The target is a bacterial cold-shock protein: MITGTVKFFNADKGYGFITPESGGGDAFVHISAVERAGMSTLNKDQRVSYEMETDRRGKTSAVNLQAA

The starting antibody Fv, numbered sequentially along its heavy (H:) and light (L:) chains: VH: QVQLQQSGPRLVRPSQTLSLTCAISGDSIDDDDLSWSWIRQSPSRGLEWLGRTPSFSPSGNDYAVSVKSRITVNPDTSRNQFTLQLNSVTPEDTALYYCARGTSSQSFRVFAYWGQGTLVTVSS VL: QSALTQPASVSGSPGQSITISCTGTSSDVGKYDFVTWYQQHPDKAPKVLLYYVSKRASGVSSRFSGSKSGNTASLTISGLQAEDQADYHCSSFVPGVGYVFGGGTKLTVL

The two are predicted to dock like this:
């Protein structure tokens, strides 16, 4: 599990980014992962834990979100 | 123009697997803003959402708890279609089955486009 | 299981207003504004009327309006017309759970 802080989330467009605490590049997050975690949105500066996963199209995103 | 065209058998024996296909035209199954659901309707239970495959889905699908142990929804990007498989059916799975397009945006968690419906009877 | 409780039937005369209720819980209708109303004529798929509690879908008459109070959403149809005779379904999207539907309401226009 990686810990990070939500940089922004646009619920109308259905995506956002998380800045990892350990540094490195921001993690893309899609609203489907947010909904699967039982949330309707994410808020700027919200602290979350997550994993990174790459789909069959080669796109990488944050999954398995939890409150940190 | 978005259209969802369903196909599959209308009679399934108890304990077998119900399989249906939904072919999409006018949209792409890979559109990140969309999700693709199966919904069924019966006189005794009304409309029931069964599950969905979000277009952007690195880790999988969402399923209703009532069928989670028996259901699989599979996207097929090469054919621009998605399928329903429901295992171990009983006569209580007899229903009119619809595929439907949803959206993932906060403003549009609705099913605006539906297939034509397939009445599936589960009987000996 | 579901879900949302709707009256089994309602009736009204042409020109009248009627209201159809959709009662959920503090975990769905009471918590989120992801309430949708569908109209369904015989042998047809459901059609979206309202979403986000009260927003009308494209092409839907202003005679259809929606509201929510506590755990109950309401669909109001003013100026009833014969073509309004149909089944009406409410639904709620619940993050982590999915979509839950009401049992449906048959509207008869007398």
């Amino acid at each position: 599990m990686i810990t990070g802080t939500v940089k922004f989330f646009n619920a109308d467009k259905g995506y956002g980014f998380i800045t990892p605490e350990s540094g490195g590049g921001d993690a893309f997050v899609h609203i489907s992962a947010v909904e699967r975690a039982g949330m309707s949105t994410l808020n700027k500066d919200q602290r979350v834990s997550y994993e990174m996963e790459t789909d069959r199209r080669g796109k990488t995103s944050a999954v398995n979100l939890q409150a940190a | 123009q978005v259209q969802l065209q369903q196909s599959g058998p209308r009679l399934v024996r108890p304990s077998q697997t119900l399989s249906l296909t939904c072919a999409i035209s006018g949209d792409s199954i890979d559109d990140d803003d969309l999700s693709w659901s199966w919904i069924r309707q019966s006189p005794s239970r009304g409309l029931e959402w069964l599950g969905r495959t979000p277009s952007f889905s690195p880790s999988g699908n969402d399923y209703a708890v009532s069928v989670k142990s028996r259901i699989t929804v599979n996207p097929d990007t090469s054919r621009n279609q998605f399928t329903l498989q429901l295992n171990s059916v009983t006569p209580e799975d007899t229903a009119l089955y619809y595929c439907a397009r949803g959206t993932s945006s906060q403003s549009f968690r609705v099913f605006a486009y539906w297939g034509q419906g397939t009445l599936v009877t589960v009987s000996s | 299981q579901s879900a949302l409780t709707q009256p089994a039937s309602v009736s009204g005369s042409p020109g009248q207003s009627i209201t159809i209720s959709c009662t959920g819980t503090s975990s769905d209708v009471g918590k989120y504004d992801f309430v949708t109303w569908y109209q369904q004529h015989p042998d047809k798929a459901p059609k979206v009327l309202l979403y986000y509690v009260s927003k009308r879908a494209s092409g839907v008459s202003s005679r259809f309006s929606g509201s929510k109070s506590g755990n109950t959403a309401s669909l109001t149809i003013s100026g009833l017309q014969a073509e309004d005779q149909a089944d009406y379904h409410c639904s709620s999207f619940v993050p982590g759970v999915g979509y839950v539907f009401g049992g449906g309401t048959k509207l008869t226009v007398l």

The structures and binding effects described here may be plausible, but all are computed rather than measured.

How would you characterise the impact of L:F93->E, in CDR-L3, on the bound state?

Prediction: It is greatly destabilised relative to the starting design, which remains the template, meaning the best design so far. L:F93 rests against target E35, whereas this candidate cannot be placed reliably. Two acids side by side probably repel.

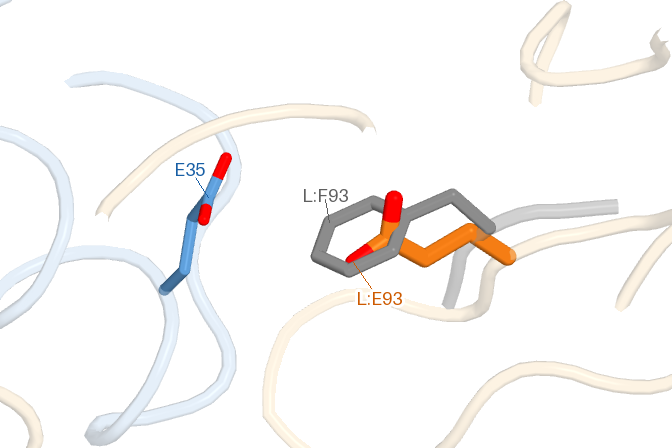
L:F93->E is overlaid on the template's pose near target E35, with the old side chain gray, the new one orange and target residues blue. These views use one predicted model apiece and draw its polar contacts as dashes; some don't hold up in repeat predictions, and the text doesn't count them.

If H:G60->E were adopted in CDR-H2, would it be worth keeping?

Prediction: No, modelled binding declines sharply. The glycine backbone hydrogen-bonds to target R36, and with glutamate no convincing binding mode emerges. Despite the nearby arginine, this spot seems to accommodate an acid poorly.

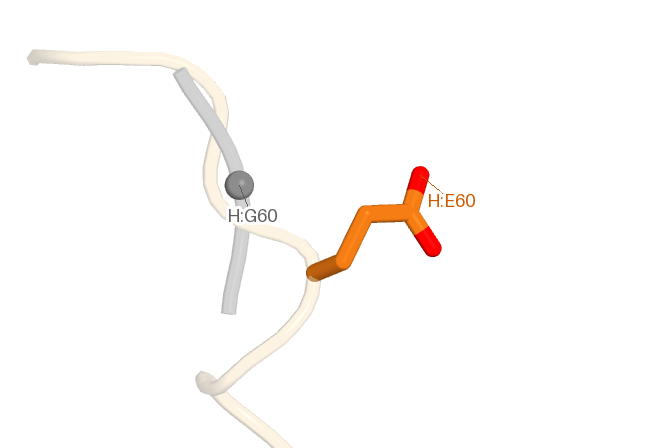
H:G60->E is shown with no target residue close enough to draw.

Does H:F56->E, in CDR-H2, cost us anything in binding?

Prediction: Yes, much of the computed binding is lost. The phenylalanine lies against target F28, H30, K59 and S61, and its backbone hydrogen-bonds to S32. The candidate has no dependable pose, plausibly because a carboxylate cannot reproduce the ring's broad packing.

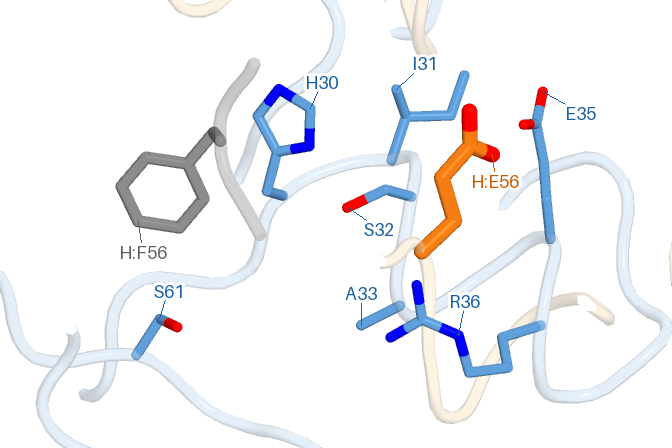
H:F56->E is overlaid on the template's pose near target H30, S32 and S61.

What is the expected affinity change for H:N61->W, in CDR-H2?

Prediction: A large decrease. The asparagine only grazes target R36, so lost contacts hardly explain the result. Tryptophan may be too bulky here, but the candidate's placement is too uncertain to tell.

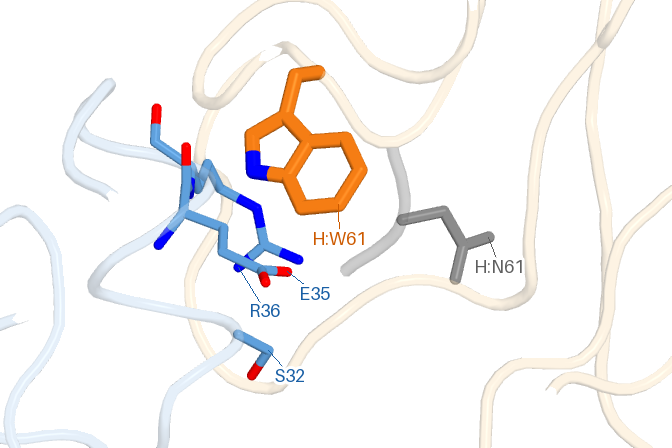
H:N61->W is overlaid on the template's pose near target S32, E35 and R36.

How does H:R109->Y, in CDR-H3, affect the bound state?

Prediction: Its stability is essentially unaltered, and the template keeps arginine. A salt bridge with target E35 gives way to a hydrogen bond and packing with the same residue, while H:S107 loses its hydrogen bond to target D12. Tyrosine's hydroxyl and ring apparently offset those losses.

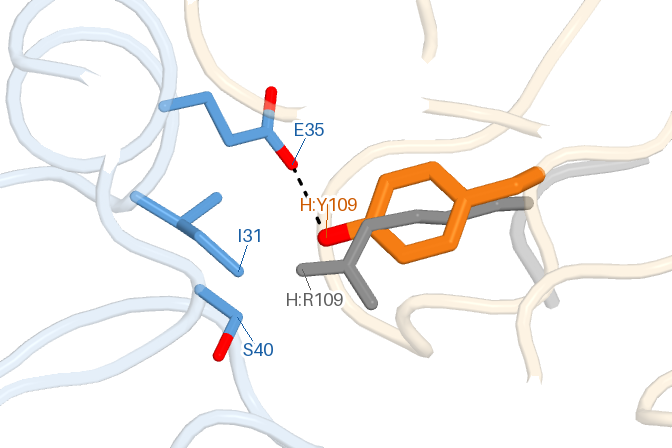
H:R109->Y is shown with target I31, E35 and S40.

Would H:S104->D, in CDR-H3, be worth keeping for binding purposes?

Prediction: No, expected binding falls steeply. Serine just brushes target H30, I31 and E35, and the aspartate candidate finds no reliable pose. A negative charge is probably unwelcome near nonpolar I31 and acidic E35.

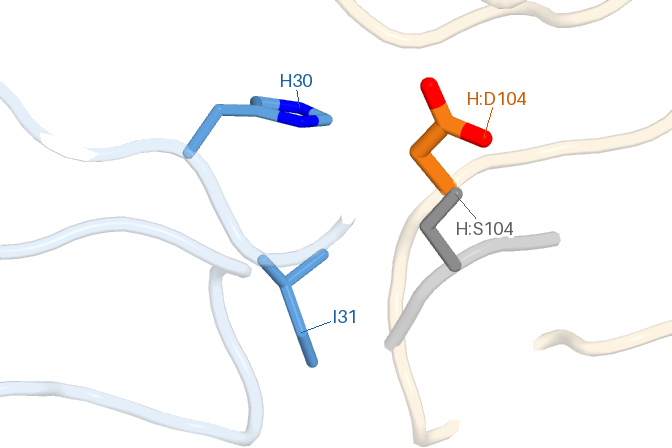
H:S104->D is shown with target H30 and I31.

Does H:P58->N, in CDR-H2, cost us any binding?

Prediction: Yes, the modelled loss is large. Proline sits against target E53, D55 and V63, while the asparagine candidate cannot be positioned with confidence. Proline restricts the backbone, so the replacement may sacrifice loop shape as well as packing.

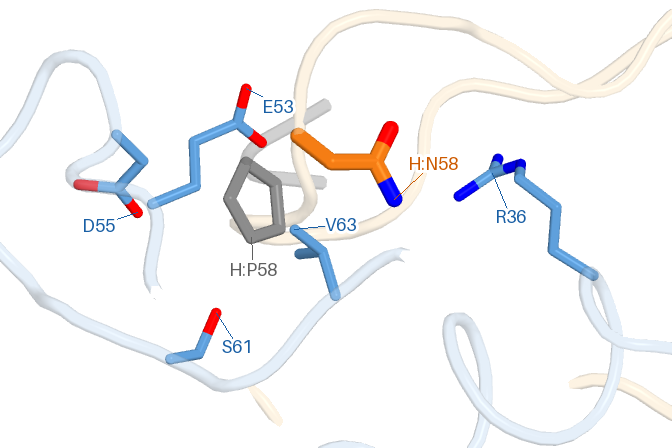
H:P58->N is shown with target residues including E53, D55 and V63.

What affinity change is expected for H:G60->L, in CDR-H2?

Prediction: An increase, and this candidate becomes the template. Glycine's backbone hydrogen bond to target R36 is exchanged for leucine packing against S32 and A33. Both H:S57 and H:S59 gain hydrogen bonds to target E53, although H:F56 loses contact with target F28, K59 and S61. Given glutamate's result here, the benefit probably depends on the added side chain being nonpolar.

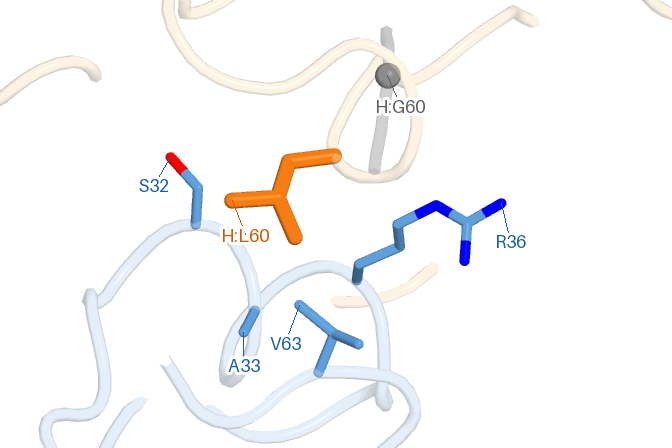
H:G60->L is shown with target S32, A33, R36 and V63.

How would you characterise the impact of H:R52->D, in CDR-H2, on the bound state?

Prediction: It is strongly destabilised, so arginine stays. H:R52 forms a salt bridge with target E35, and the candidate has no trustworthy pose. Reversing the charge likely turns attraction into repulsion.

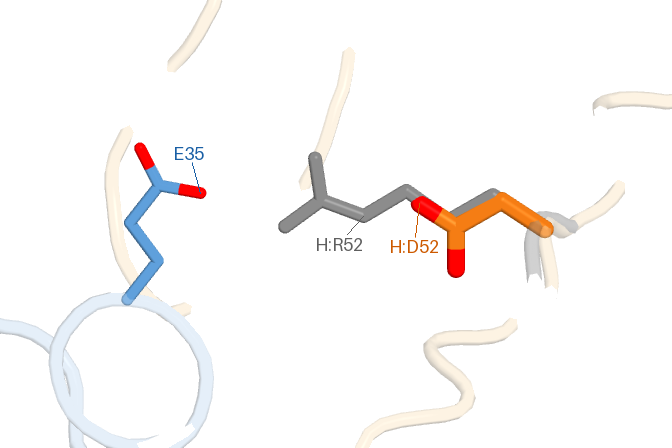
H:R52->D is overlaid on the template's pose near target E35.

If H:F108->L were adopted in CDR-H3, would it be worth keeping?

Prediction: Not especially; computed binding barely changes, and the template stands. Phenylalanine touches target I31, whereas the smaller leucine makes no lasting contact. That touch appears to contribute little.

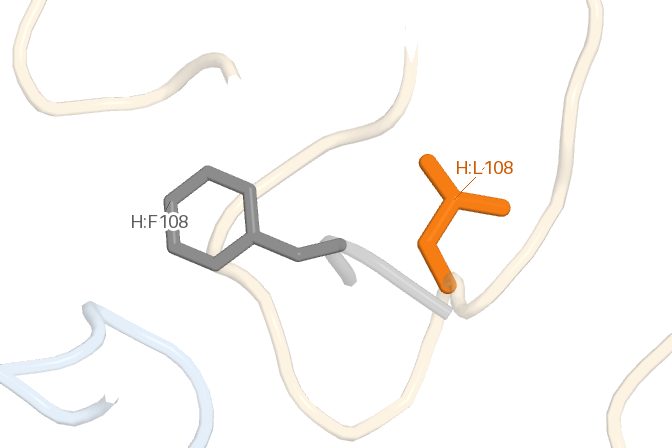
H:F108->L is shown with the old binder overlaid on the new pose and no target residue close enough to draw.

Does H:S104->F, in CDR-H3, cost us anything in binding?

Prediction: No, it gains modelled binding and is carried forward. In the current template, serine has no persistent target contact. Phenylalanine reaches target H30, I31 and S32, and H:Q106 adds a hydrogen bond to the backbone of target S40. An uncharged ring seems to cover a surface that serine misses and aspartate suits poorly.

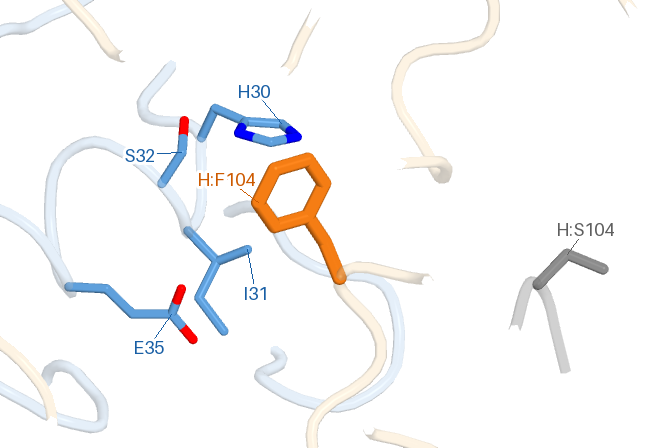
H:S104->F is shown near target H30, I31, S32 and E35, with the old binder overlaid on the new pose.

What is the expected affinity change for H:V110->R, in CDR-H3?

Prediction: An increase, so arginine joins the template. Neither side chain contacts the target consistently. Elsewhere, H:S105 gains packing against target D12, and H:Q106 gains packing against target I31 and a hydrogen bond to E35, while H:D32 loses its salt bridge with target K59. The benefit is presumably indirect, perhaps through a shift in the loop.

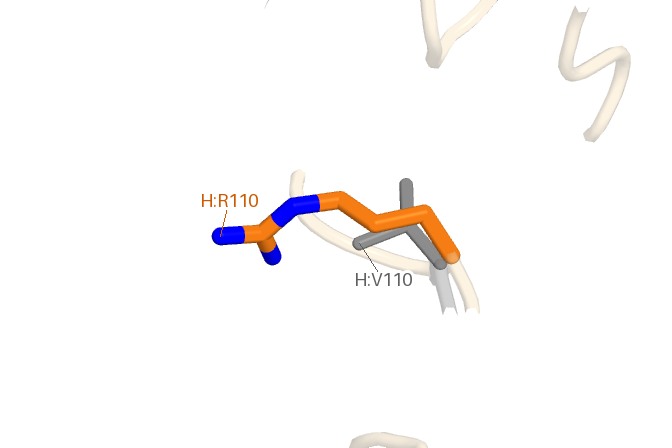
H:V110->R is shown with no target residue near enough to draw.

What does H:F104->Y, in CDR-H3, do to the bound state?

Prediction: It is practically unaltered, and phenylalanine stays. Both rings lie against target H30, I31 and S32, suggesting that the ring does the work and the hydroxyl adds little.

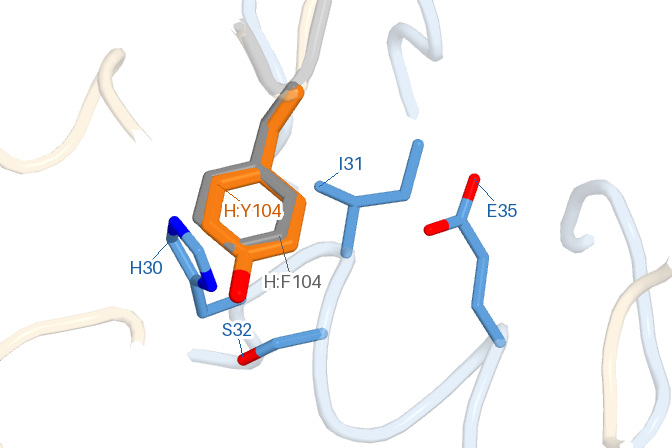
H:F104->Y is shown with target H30, I31, S32 and E35.

Would L:F34->V, in CDR-L1, be worth adopting?

Prediction: Not especially; expected binding hardly moves, so it is set aside. The shorter valine gives up the ring's contact with target S40. Meanwhile, target E35 gains packing from L:P95 and loses its hydrogen bond from H:Q106. The ring appears dispensable.

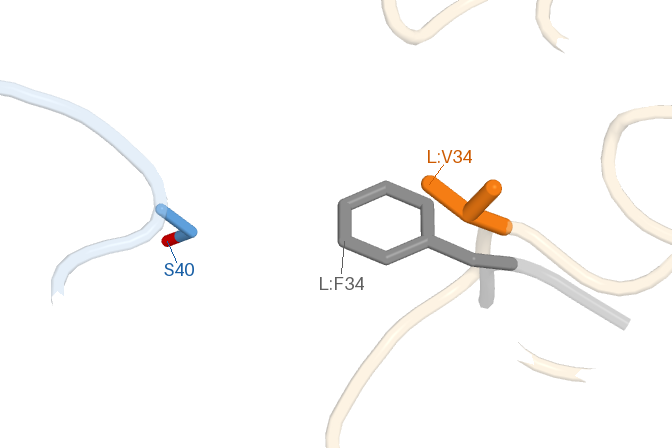
L:F34->V is shown with target S40.

Is there a binding cost to H:D32->N, in CDR-H1?

Prediction: No cost; computed binding holds, and the template is unchanged. The salt bridge with target R57 becomes a hydrogen bond, and the backbone hydrogen bond to target H30 survives. The negative charge seems unnecessary here.

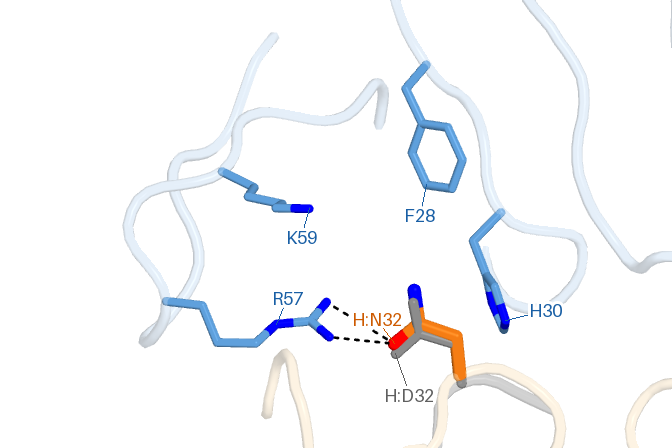
H:D32->N is shown with target F28, H30, R57 and K59.

What affinity change is expected for H:D32->L, at the same position?

Prediction: None to speak of, so aspartate remains. Leucine keeps the backbone hydrogen bond to target H30 and leans on R57 in place of the salt bridge. H:P54 gains contact with target S32, while L:F34 loses contact with target S40. A bond made through the backbone may explain why such different side chains serve.

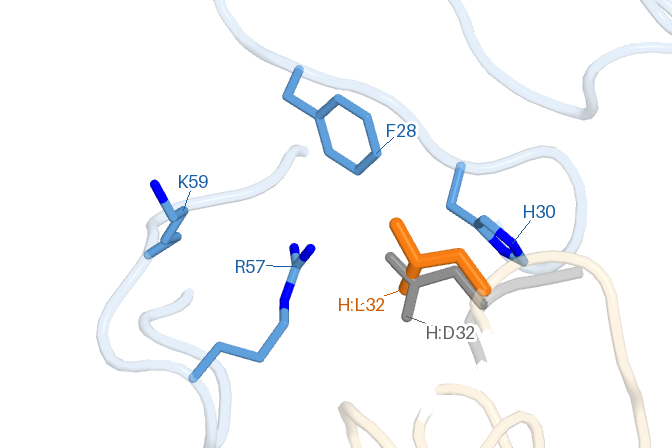
H:D32->L is shown with target F28, H30, R57 and K59.

How would you characterise the impact of L:F34->W, in CDR-L1, on the bound state?

Prediction: Its stability is about the same, and the replacement is not kept. Tryptophan meets target S40 as phenylalanine does. L:P95 gains packing against target E35, while H:S105 and H:Q106 lose theirs against target D12 and A11, respectively. With valine also tolerated, size seems to matter little here.

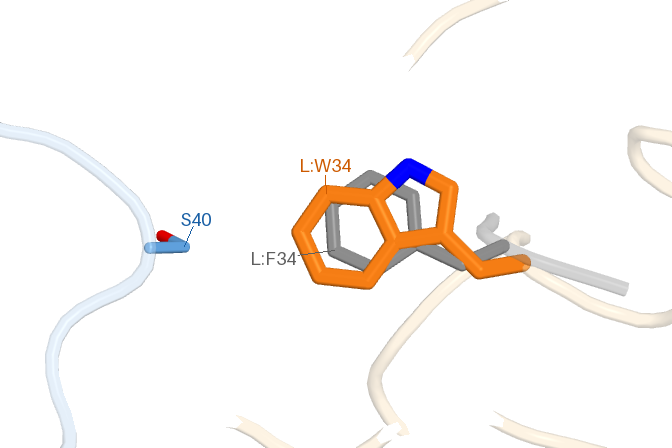
L:F34->W is shown with target S40.

If L:P95->A were adopted in CDR-L3, would it be worth keeping?

Prediction: Not especially; modelled binding barely changes, and proline stays. Alanine retains contact with target G38 and M39 but not S40. L:F34 also loses S40, while H:D32 regains its salt bridge with target K59. A small nonpolar side chain apparently suffices.

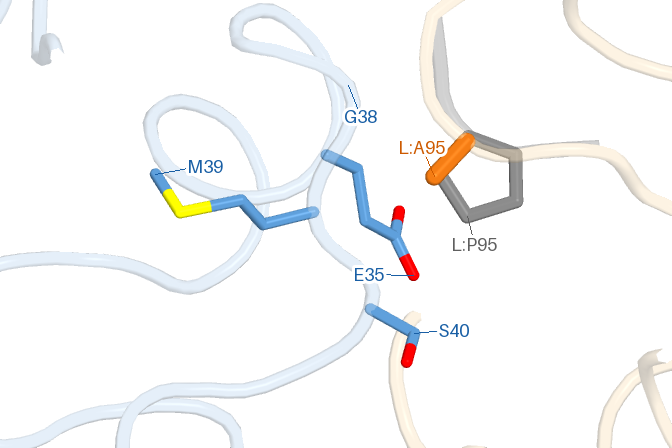
L:P95->A is shown with target E35, G38, M39 and S40.

The best design overall carries H:G60->L, H:S104->F and H:V110->R, has a confidently modelled interface, and is predicted to bind far better than the start: VH: QVQLQQSGPRLVRPSQTLSLTCAISGDSIDDDDLSWSWIRQSPSRGLEWLGRTPSFSPSLNDYAVSVKSRITVNPDTSRNQFTLQLNSVTPEDTALYYCARGTFSQSFRRFAYWGQGTLVTVSS VL: QSALTQPASVSGSPGQSITISCTGTSSDVGKYDFVTWYQQHPDKAPKVLLYYVSKRASGVSSRFSGSKSGNTASLTISGLQAEDQADYHCSSFVPGVGYVFGGGTKLTVL

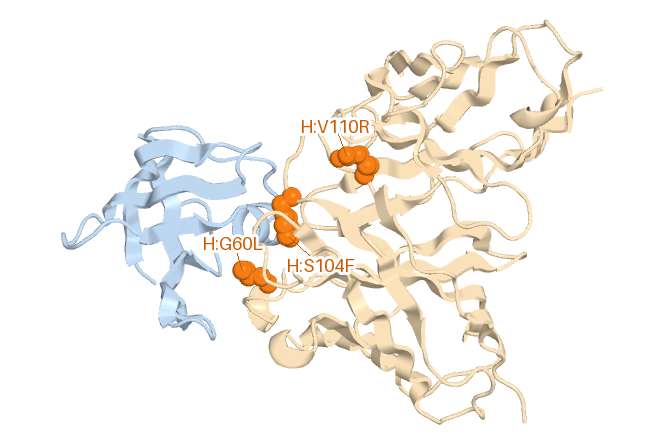
The final complex is shown with the target pale blue, the binder pale orange and the side chains that differ from the start as orange spheres.

What, then, does this target want from a binder? The predictions favour uncharged packing along target H30 to A33, supplied by phenylalanine at H:56, leucine at H:60 and phenylalanine or tyrosine at H:104. Around target E35, they favour arginine at H:52, phenylalanine at L:93 and a hydrogen-bond donor, arginine or tyrosine, at H:109. They also prefer proline at H:58 and arginine at H:110, possibly for loop shape. In the final model, H:D30 forms salt bridges with target R56 and R57, and H:D62 with target R36, though no candidate tests their importance.

Positions H:32, H:108, L:34 and L:95 tolerate the replacements tried with little predicted change. The predictions argue against acids at H:52, H:56, H:60, H:104 and L:93, against tryptophan at H:61, and against asparagine at H:58.